# Side-chain recognition between a minibinder and CspD

The cold shock-like protein CspD belongs to a family of small bacterial proteins that bind single-stranded nucleic acids. The site considered here was a face of its β-sheet, rich in exposed aromatic rings and bordered by lysine-bearing loops.

Target sequence: MASGTVKWFNNAKGFGFICPDQGGEDVFAHYSTIEMEGYRTLKAGQPVQFEVEQGPKGMHASAISPTK

Starting design, a helical minibinder of 93 residues: SNLSEDEINELRDRLVDIAMKMLEKDMQKVKDKKRYLREEKGMSDKEIVKELEDDMEKIKNKAKEILKDEPNKDAVDLVAKGIYYPYWWELFN

Backbone model:
């Protein structure tokens, strides 16, 4: 389980990036991996917890949930 | 003066919309090639990624060309990299 802050998120297209708290490369985030009730959205500056998974083209976030 | 965080995010969203609209045909060609590689050649996901790497790099480079006149070059770079990953996601999800 990692933590970070949403760098930006395009709600119309359903994707964005998370800046990990421990540093390193930004992590790709797709709306389908967001775990929340209702419409799955994120916004810049939002604190989140997430897992990192190896996809076919690199690492991406999964099981994304707001920490607040 | 400097853009606010909201203004920067709106710029990025607008640049994504512009680039993705202009890349629709190019991305459809990649989707068609992916389908051919899967259905006619029987390739695995790993093999398909290798076969499409150059095609997808061309998509990313074309995004930069489409947005070359935008003065905020950090936003252009972020958007070009940013649409690359959702396009890869779309091919396999």
């Amino acid at each position: 389980m990692a933590s970070g802050t949403v760098k930006w998120f395009n709600n119309a297209k359903g994707f964005g990036f998370i800046c990990p708290d421990q540093g390193g490369e930004d992590v790709f985030a797709h709306y389908s991996t967001i775990e929340m009730e209702g419409y799955r959205t994120l916004k810049a500056g939002q604190p989140v917890q997430f897992e990192v998974e190896q996809g076919p083209k690199g690492m991406h976030a999964s099981a994304i949930s707001p920490t607040k | 003066s400097n853009l606010s965080e909201d203004e920067i995010n709106e710029l990025r969203d607008r640049l994504v919309d512009i680039a993705m609209k202009m890349l629709e045909k190019d991305m459809q060609k990649v989707k068609d090639k992916k389908r051919y590689l899967r259905e006619e050649k029987g390739m695995s996901d790993k093999e398909i990624v290798k076969e499409l790497e150059d095609d997808m790099e061309k998509i990313k480079n074309k995004a930069k060309e489409i947005l070359k006149d935008e003065p905020n070059k950090d936003a252009v770079d972020l958007v070009a990299k940013g649409i690359y990953y959702p396009y890869w996601w779309e091919l396999f999800n």

All structures were predicted, and every verdict on binding was computed from their interfaces rather than measured.

The target's strands presented Trp8, Phe15, Phe17, Phe28, His30 and His60, while its loops supplied Lys13, Asp26, Pro56 and Lys57. The binder's first helix lay near target Trp8, its second near Pro56, and its third across the sheet. Each variant was made from, and compared with, the best design at that point, called the working design.

1. Swapping Gly82 to Trp in the binder's third helix strengthened the modelled interaction. Glycine had only grazed target Phe15 and Phe17, whereas the indole rested against Lys7, Trp8 and Phe17, probably covering surface that had been left open. Binder Asn9 and Asp13 also gained contact with target Trp8. This variant became the working design.

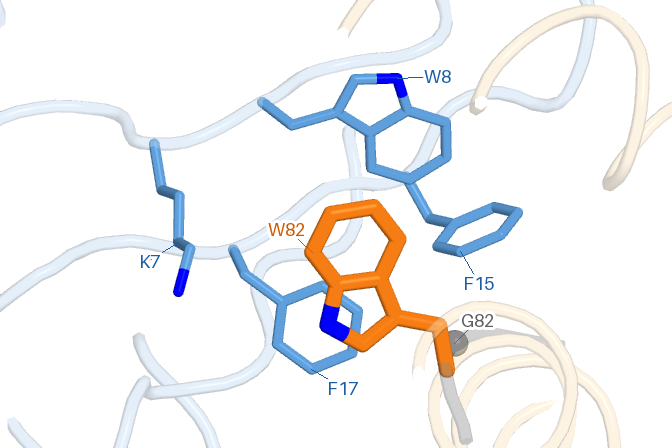
Gly82 to Trp beside target Lys7, Trp8, Phe15 and Phe17, with the old side chain gray, the new one orange and target residues blue. Each close-up shows one of several predicted models, with close polar atoms joined by dashes; the text counts only contacts that most of the models share.

2. Asp17 to Leu in the first helix, with Val49 to Pro in the second, made the modelled interaction far weaker. Asp17 had skirted target Asn10 and Lys13, and Val49 had leaned on target Pro56; the variant could not be placed reliably. Proline may have disrupted its helix, but neither swap was tested alone. Both were dropped.

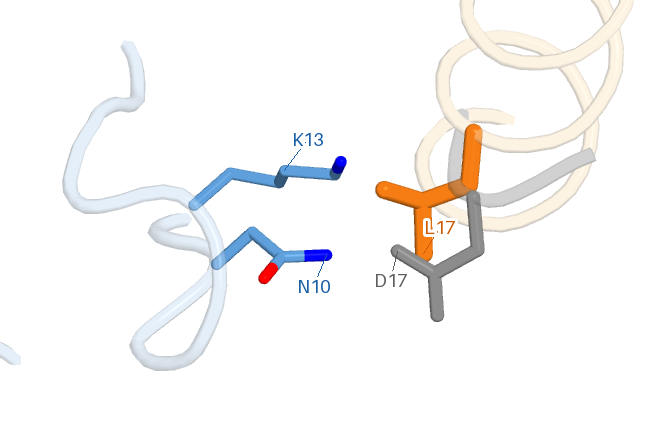
Asp17 to Leu, shown with target Asn10 and Lys13.

3. The predicted interaction weakened sharply when Met20 was changed to Arg. This first-helix methionine had touched target Lys13 and Phe15, and with arginine no dependable complex emerged. A flexible nonpolar chain plausibly suited both the ring and the lysine's hydrocarbon stem, where a positive charge risked repulsion. Met20 stayed.

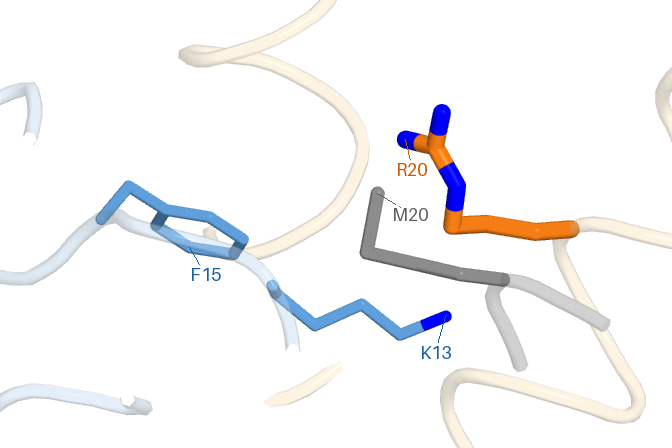
Met20 to Arg, shown with target Lys13 and Phe15.

4. Two second-helix swaps, Asp45 to Ala and Glu53 to Val, gave a weaker modelled interaction. Asp45 had met target Pro56, and Glu53 had formed a salt bridge with target Lys57; neither replacement kept a consistent hold. Removing acidic groups near that lysine was a likely cost, though the two effects could not be separated. Both acids were retained.

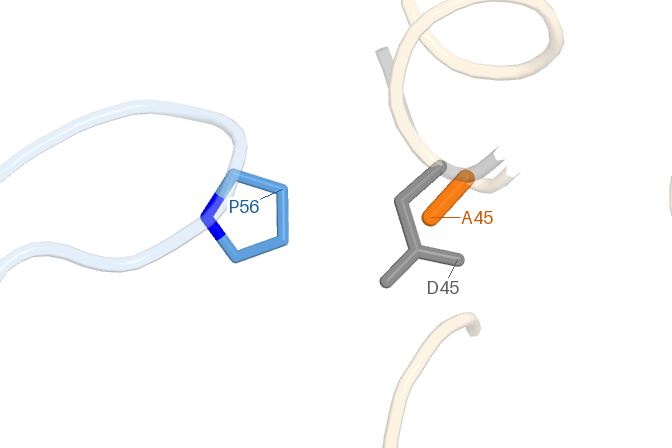
Asp45 to Ala near target Pro56.

5. With Trp82 changed to Gln, the modelled interaction became much weaker. Glutamine still reached target Trp8 and Phe17 but lost Lys7, and binder Asp13 no longer rested against Trp8. A polar amide was presumably a poor substitute for an indole between aromatic rings. The working design kept Trp82.

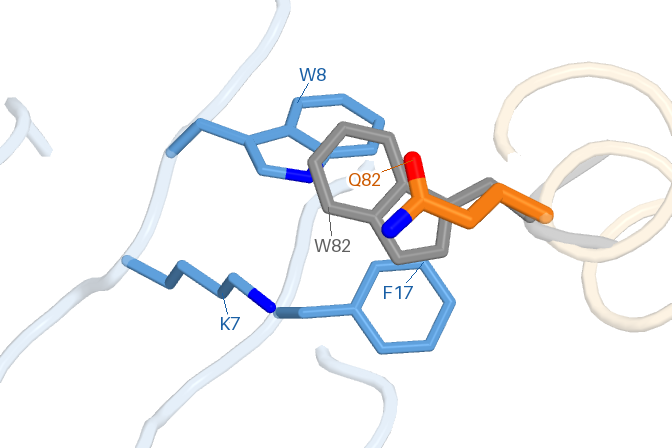
Trp82 to Gln among target Lys7, Trp8 and Phe17.

6. Tyr85 to Val and Trp88 to Arg, both in the third helix, greatly weakened the predicted interaction. Tyr85 had covered target Phe17 and Phe28, and Trp88 had lain along target Lys57. The variant had no trustworthy bound arrangement and was discarded. Lost aromatic surface or a new positive charge beside the lysine could have contributed.

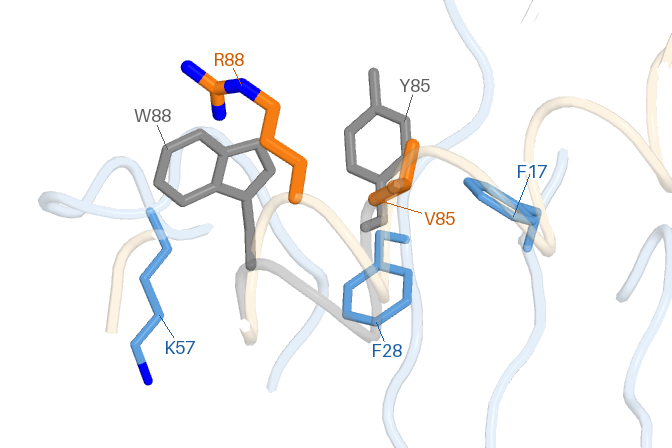
Tyr85 to Val and Trp88 to Arg, with target Phe17, Phe28 and Lys57.

7. Pairing Asn9 to Glu in the first helix with Trp89 to Gln in the third left the modelled interaction far weaker. Asn9 had touched target Trp8, while Trp89 had nestled among target Phe28, His30, Thr33 and His60 and hydrogen-bonded to His30. The binder's placement became uncertain. Losing the indole's broad fit seemed the likelier cause, although the glutamate could not be excluded. Neither swap was kept.

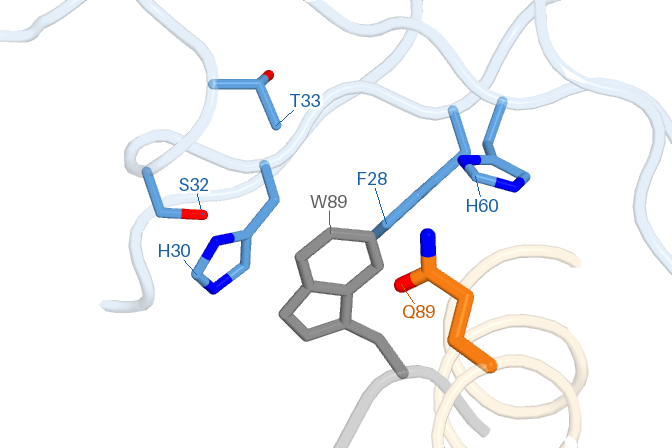
Trp89 to Gln, with target Phe28, His30, Ser32, Thr33 and His60.

8. The variant carrying Val49 to Ile and Tyr85 to Asn had a weaker modelled interaction. Each new residue kept its predecessor's target partners, Pro56 for Ile49 and Phe17 and Phe28 for Asn85. Elsewhere, binder Asp13 and Asp45 lost their packing against target Trp8 and Pro56, respectively, and binder Trp89 lost its hydrogen bond to His30. These scattered losses suggested a shift in how the binder sat, and the pair was set aside.

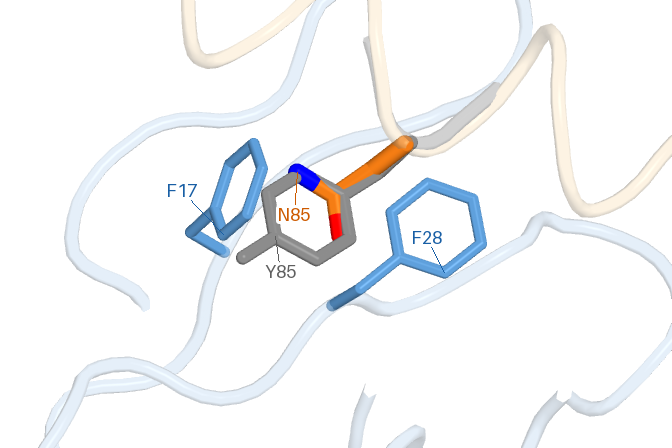
Tyr85 to Asn beside target Phe17 and Phe28.

9. Pro86 to Tyr, in the third helix, made the modelled interaction far stronger. Tyrosine met the same target rings as proline, Phe15 and Phe28, but probably offered a broader face and a more regular helical backbone. Salt bridges appeared from binder Asp17 to target Lys13 and from binder Lys81 to target Glu25, and binder Val49 reached Lys57. Meanwhile binder Asp13, Val16 and Tyr85 gave up packing against target Trp8, Phe15 and Phe28, respectively. The swap joined the working design.

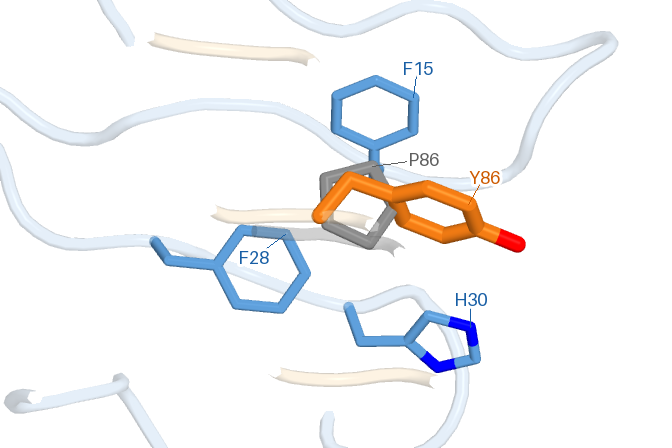
Pro86 to Tyr, with target Phe15, Phe28 and His30.

10. Changing Arg12 to Leu in the first helix weakened the predicted interaction. Both side chains lay against target Trp8, but binder Asn9 lost its contact with that ring. Arginine's reach, or the attraction of its cation to an indole face, may have provided something leucine lacked. Arg12 remained.

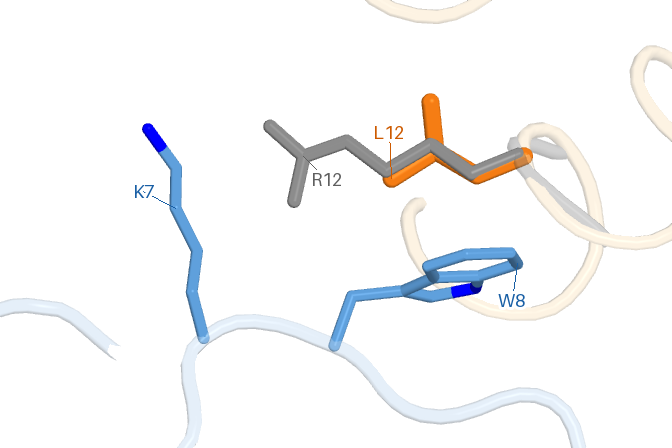
Arg12 to Leu beside target Lys7 and Trp8.

11. When Arg12 to Leu was combined with Arg35 to Lys, also in the first helix, the modelled interaction was much weaker. Leu12 again touched target Trp8, and neither residue at position 35 had a lasting target partner. The contacts did not explain why this pair fared worse than the leucine alone. It was not carried forward.

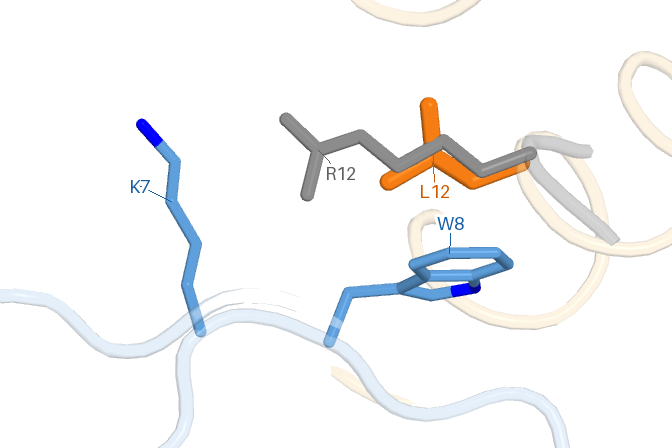
Arg12 to Leu in the paired variant, with target Lys7 and Trp8.

12. Trp82 to Tyr produced a weaker modelled interaction. The phenol kept contact with target Trp8 and Phe17 and added a hydrogen bond to Asp26, but no longer lay against Lys7. The new bond apparently did not compensate for the altered fit of the ring, so tryptophan stayed.

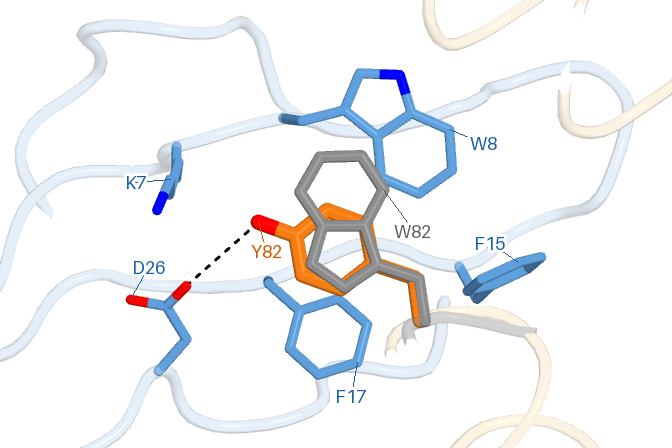
Trp82 to Tyr among target Lys7, Trp8, Phe15, Phe17 and Asp26.

13. After Tyr85 was swapped to Ser, the modelled interaction was essentially unchanged. Serine still touched target Phe17, although the salt bridge from binder Lys81 to target Glu25 disappeared. With binder Tyr86 now covering target Phe28, a ring at position 85 seemed dispensable. The working design was left as it was.

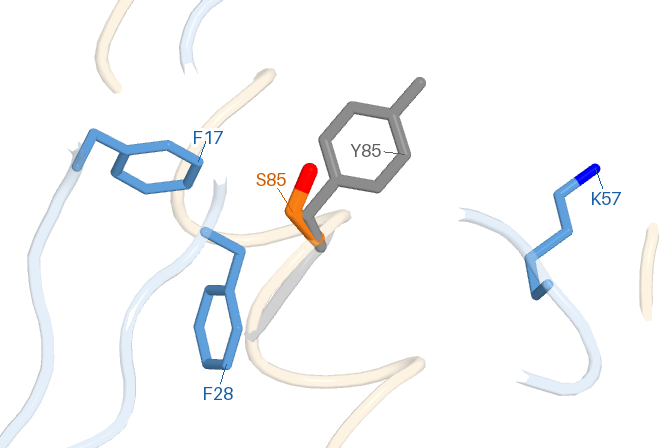
Tyr85 to Ser, with target Phe17, Phe28 and Lys57.

14. Together, Asn9 to Gln and Tyr85 to Arg strengthened the predicted interaction. Position 9 exchanged contact with target Trp8 for a hydrogen bond to the backbone of Phe9. Arg85 kept target Phe17, extended to Lys57 and Gly58, and hydrogen-bonded to the backbone of Lys57 and Met59. These gains apparently outweighed the lost links from binder Asp45, Val49 and Lys81 to target Pro56, Lys57 and Glu25, respectively. Both swaps entered the working design, their separate shares unknown.

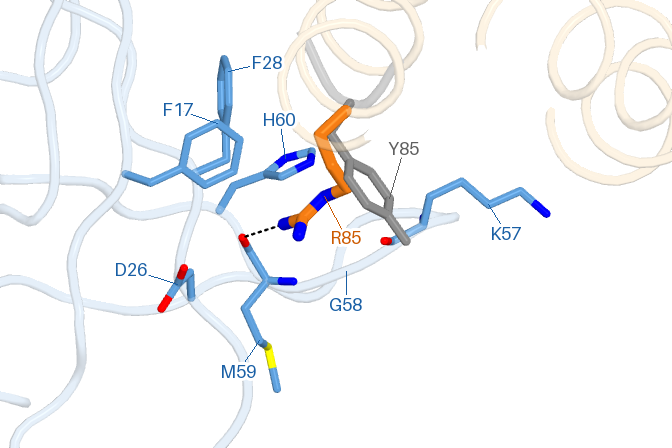
Tyr85 to Arg, with target Phe17, Asp26, Phe28 and Lys57 through His60.

15. Asp13 to Asn in the first helix made no appreciable difference to the modelled interaction. The amide hydrogen-bonded to target Trp8 and Asn10 as the acid had, suggesting that the charge was unnecessary. Binder Gln9 moved its backbone bond from target Phe9 to Lys7 and touched Ala44, while binder Arg85 added a bond to the backbone of target Asp26. The swap was not adopted.

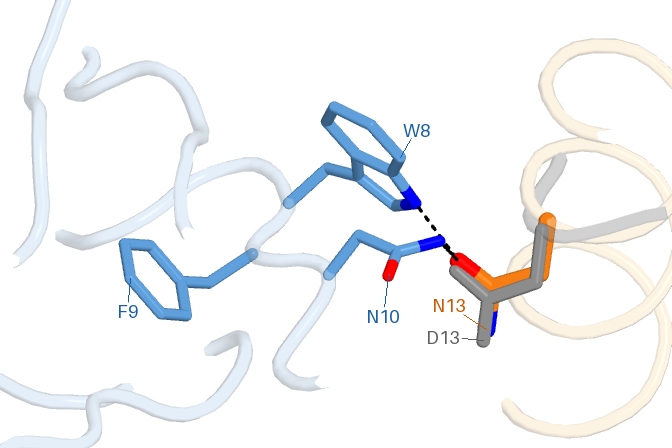
Asp13 to Asn beside target Trp8, Phe9 and Asn10.

16. Returning Trp82 to Gly left the predicted interaction about as strong as before. The indole's contacts with target Lys7, Trp8 and Phe17 gave way to glancing ones with Phe15, Phe17 and Phe28. Binder Leu78 took up Lys7 and Trp8, and binder Val16 replaced Met20 against Phe15. This rearrangement, along with the swaps adopted since the first variant, may have made the indole less necessary. The working design nevertheless kept Trp82.

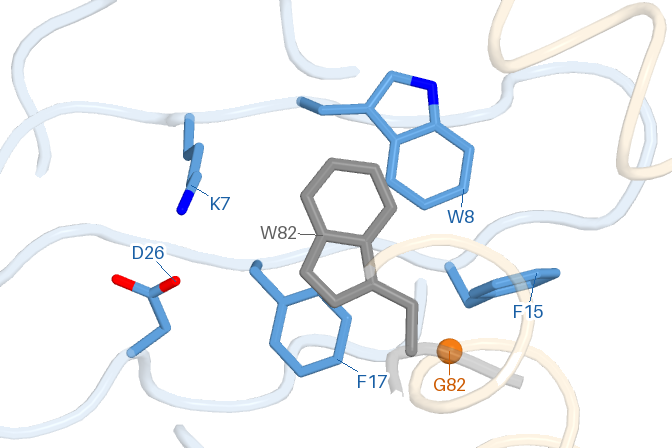
Trp82 to Gly, with target Lys7, Trp8, Phe15, Phe17 and Asp26.

17. With Leu78 to Val and Tyr84 to Trp in the third helix, the modelled interaction held roughly steady. Valine lost only a marginal contact with target Lys7, and tryptophan lay against target Lys57 as tyrosine had. Either ring seemed adequate beside that lysine, and neither swap was taken forward.

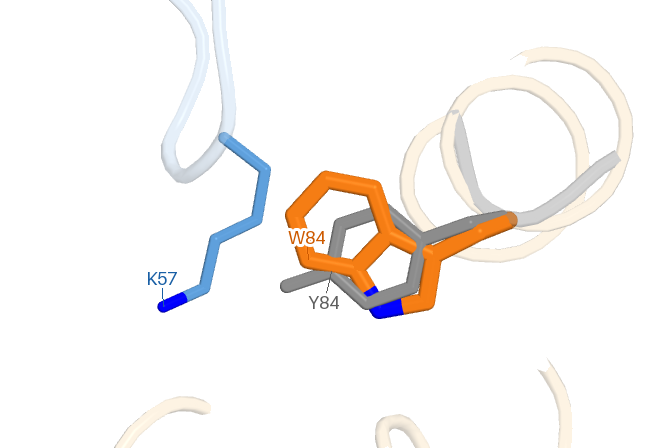
Tyr84 to Trp beside target Lys57.

The best design overall was variant 14, which carried Asn9 to Gln, Gly82 to Trp, Tyr85 to Arg and Pro86 to Tyr. Its modelled interaction was far stronger than that of the starting design, and its interface was predicted with confidence.

Final sequence: SNLSEDEIQELRDRLVDIAMKMLEKDMQKVKDKKRYLREEKGMSDKEIVKELEDDMEKIKNKAKEILKDEPNKDAVDLVAKWIYRYYWWELFN

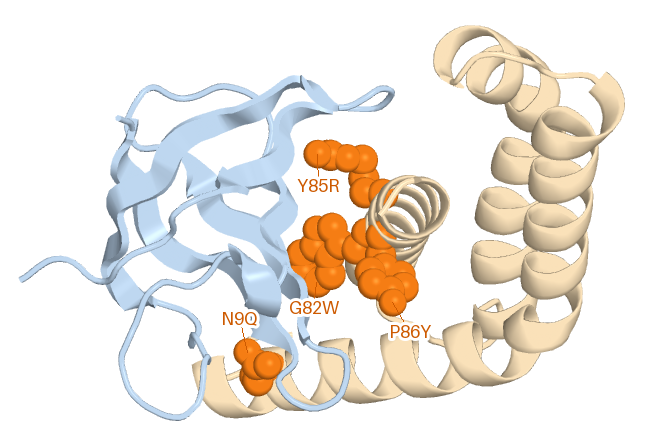
The whole final complex, with the target pale blue, the binder pale orange and side chains that differ from the start as orange spheres.

For CspD, the predictions favored a binder that laid aromatic side chains over the exposed sheet: Tyr86 on target Phe15 and Phe28 and, on evidence from a paired swap, Trp89 among Phe28, His30 and His60. At binder position 82 they preferred tryptophan to glutamine or tyrosine, although glycine served about equally well in the final setting. Along the first helix they favored Arg12 against target Trp8 and nonpolar Met20 beside target Lys13 and Phe15.

Around that core, the predictions favored long hydrogen-bonding side chains that reached the target's backbone, namely Gln9 and Arg85 as a pair, and accepted either aspartate or asparagine at binder position 13. Near target Pro56 and Lys57, paired swaps supported keeping binder Asp45, Glu53 and Trp88, with tyrosine or tryptophan at 84. The binder choices to avoid were proline at 86 and possibly 49, arginine at 20, leucine at 12, and glutamine in place of an indole that faced the target's rings.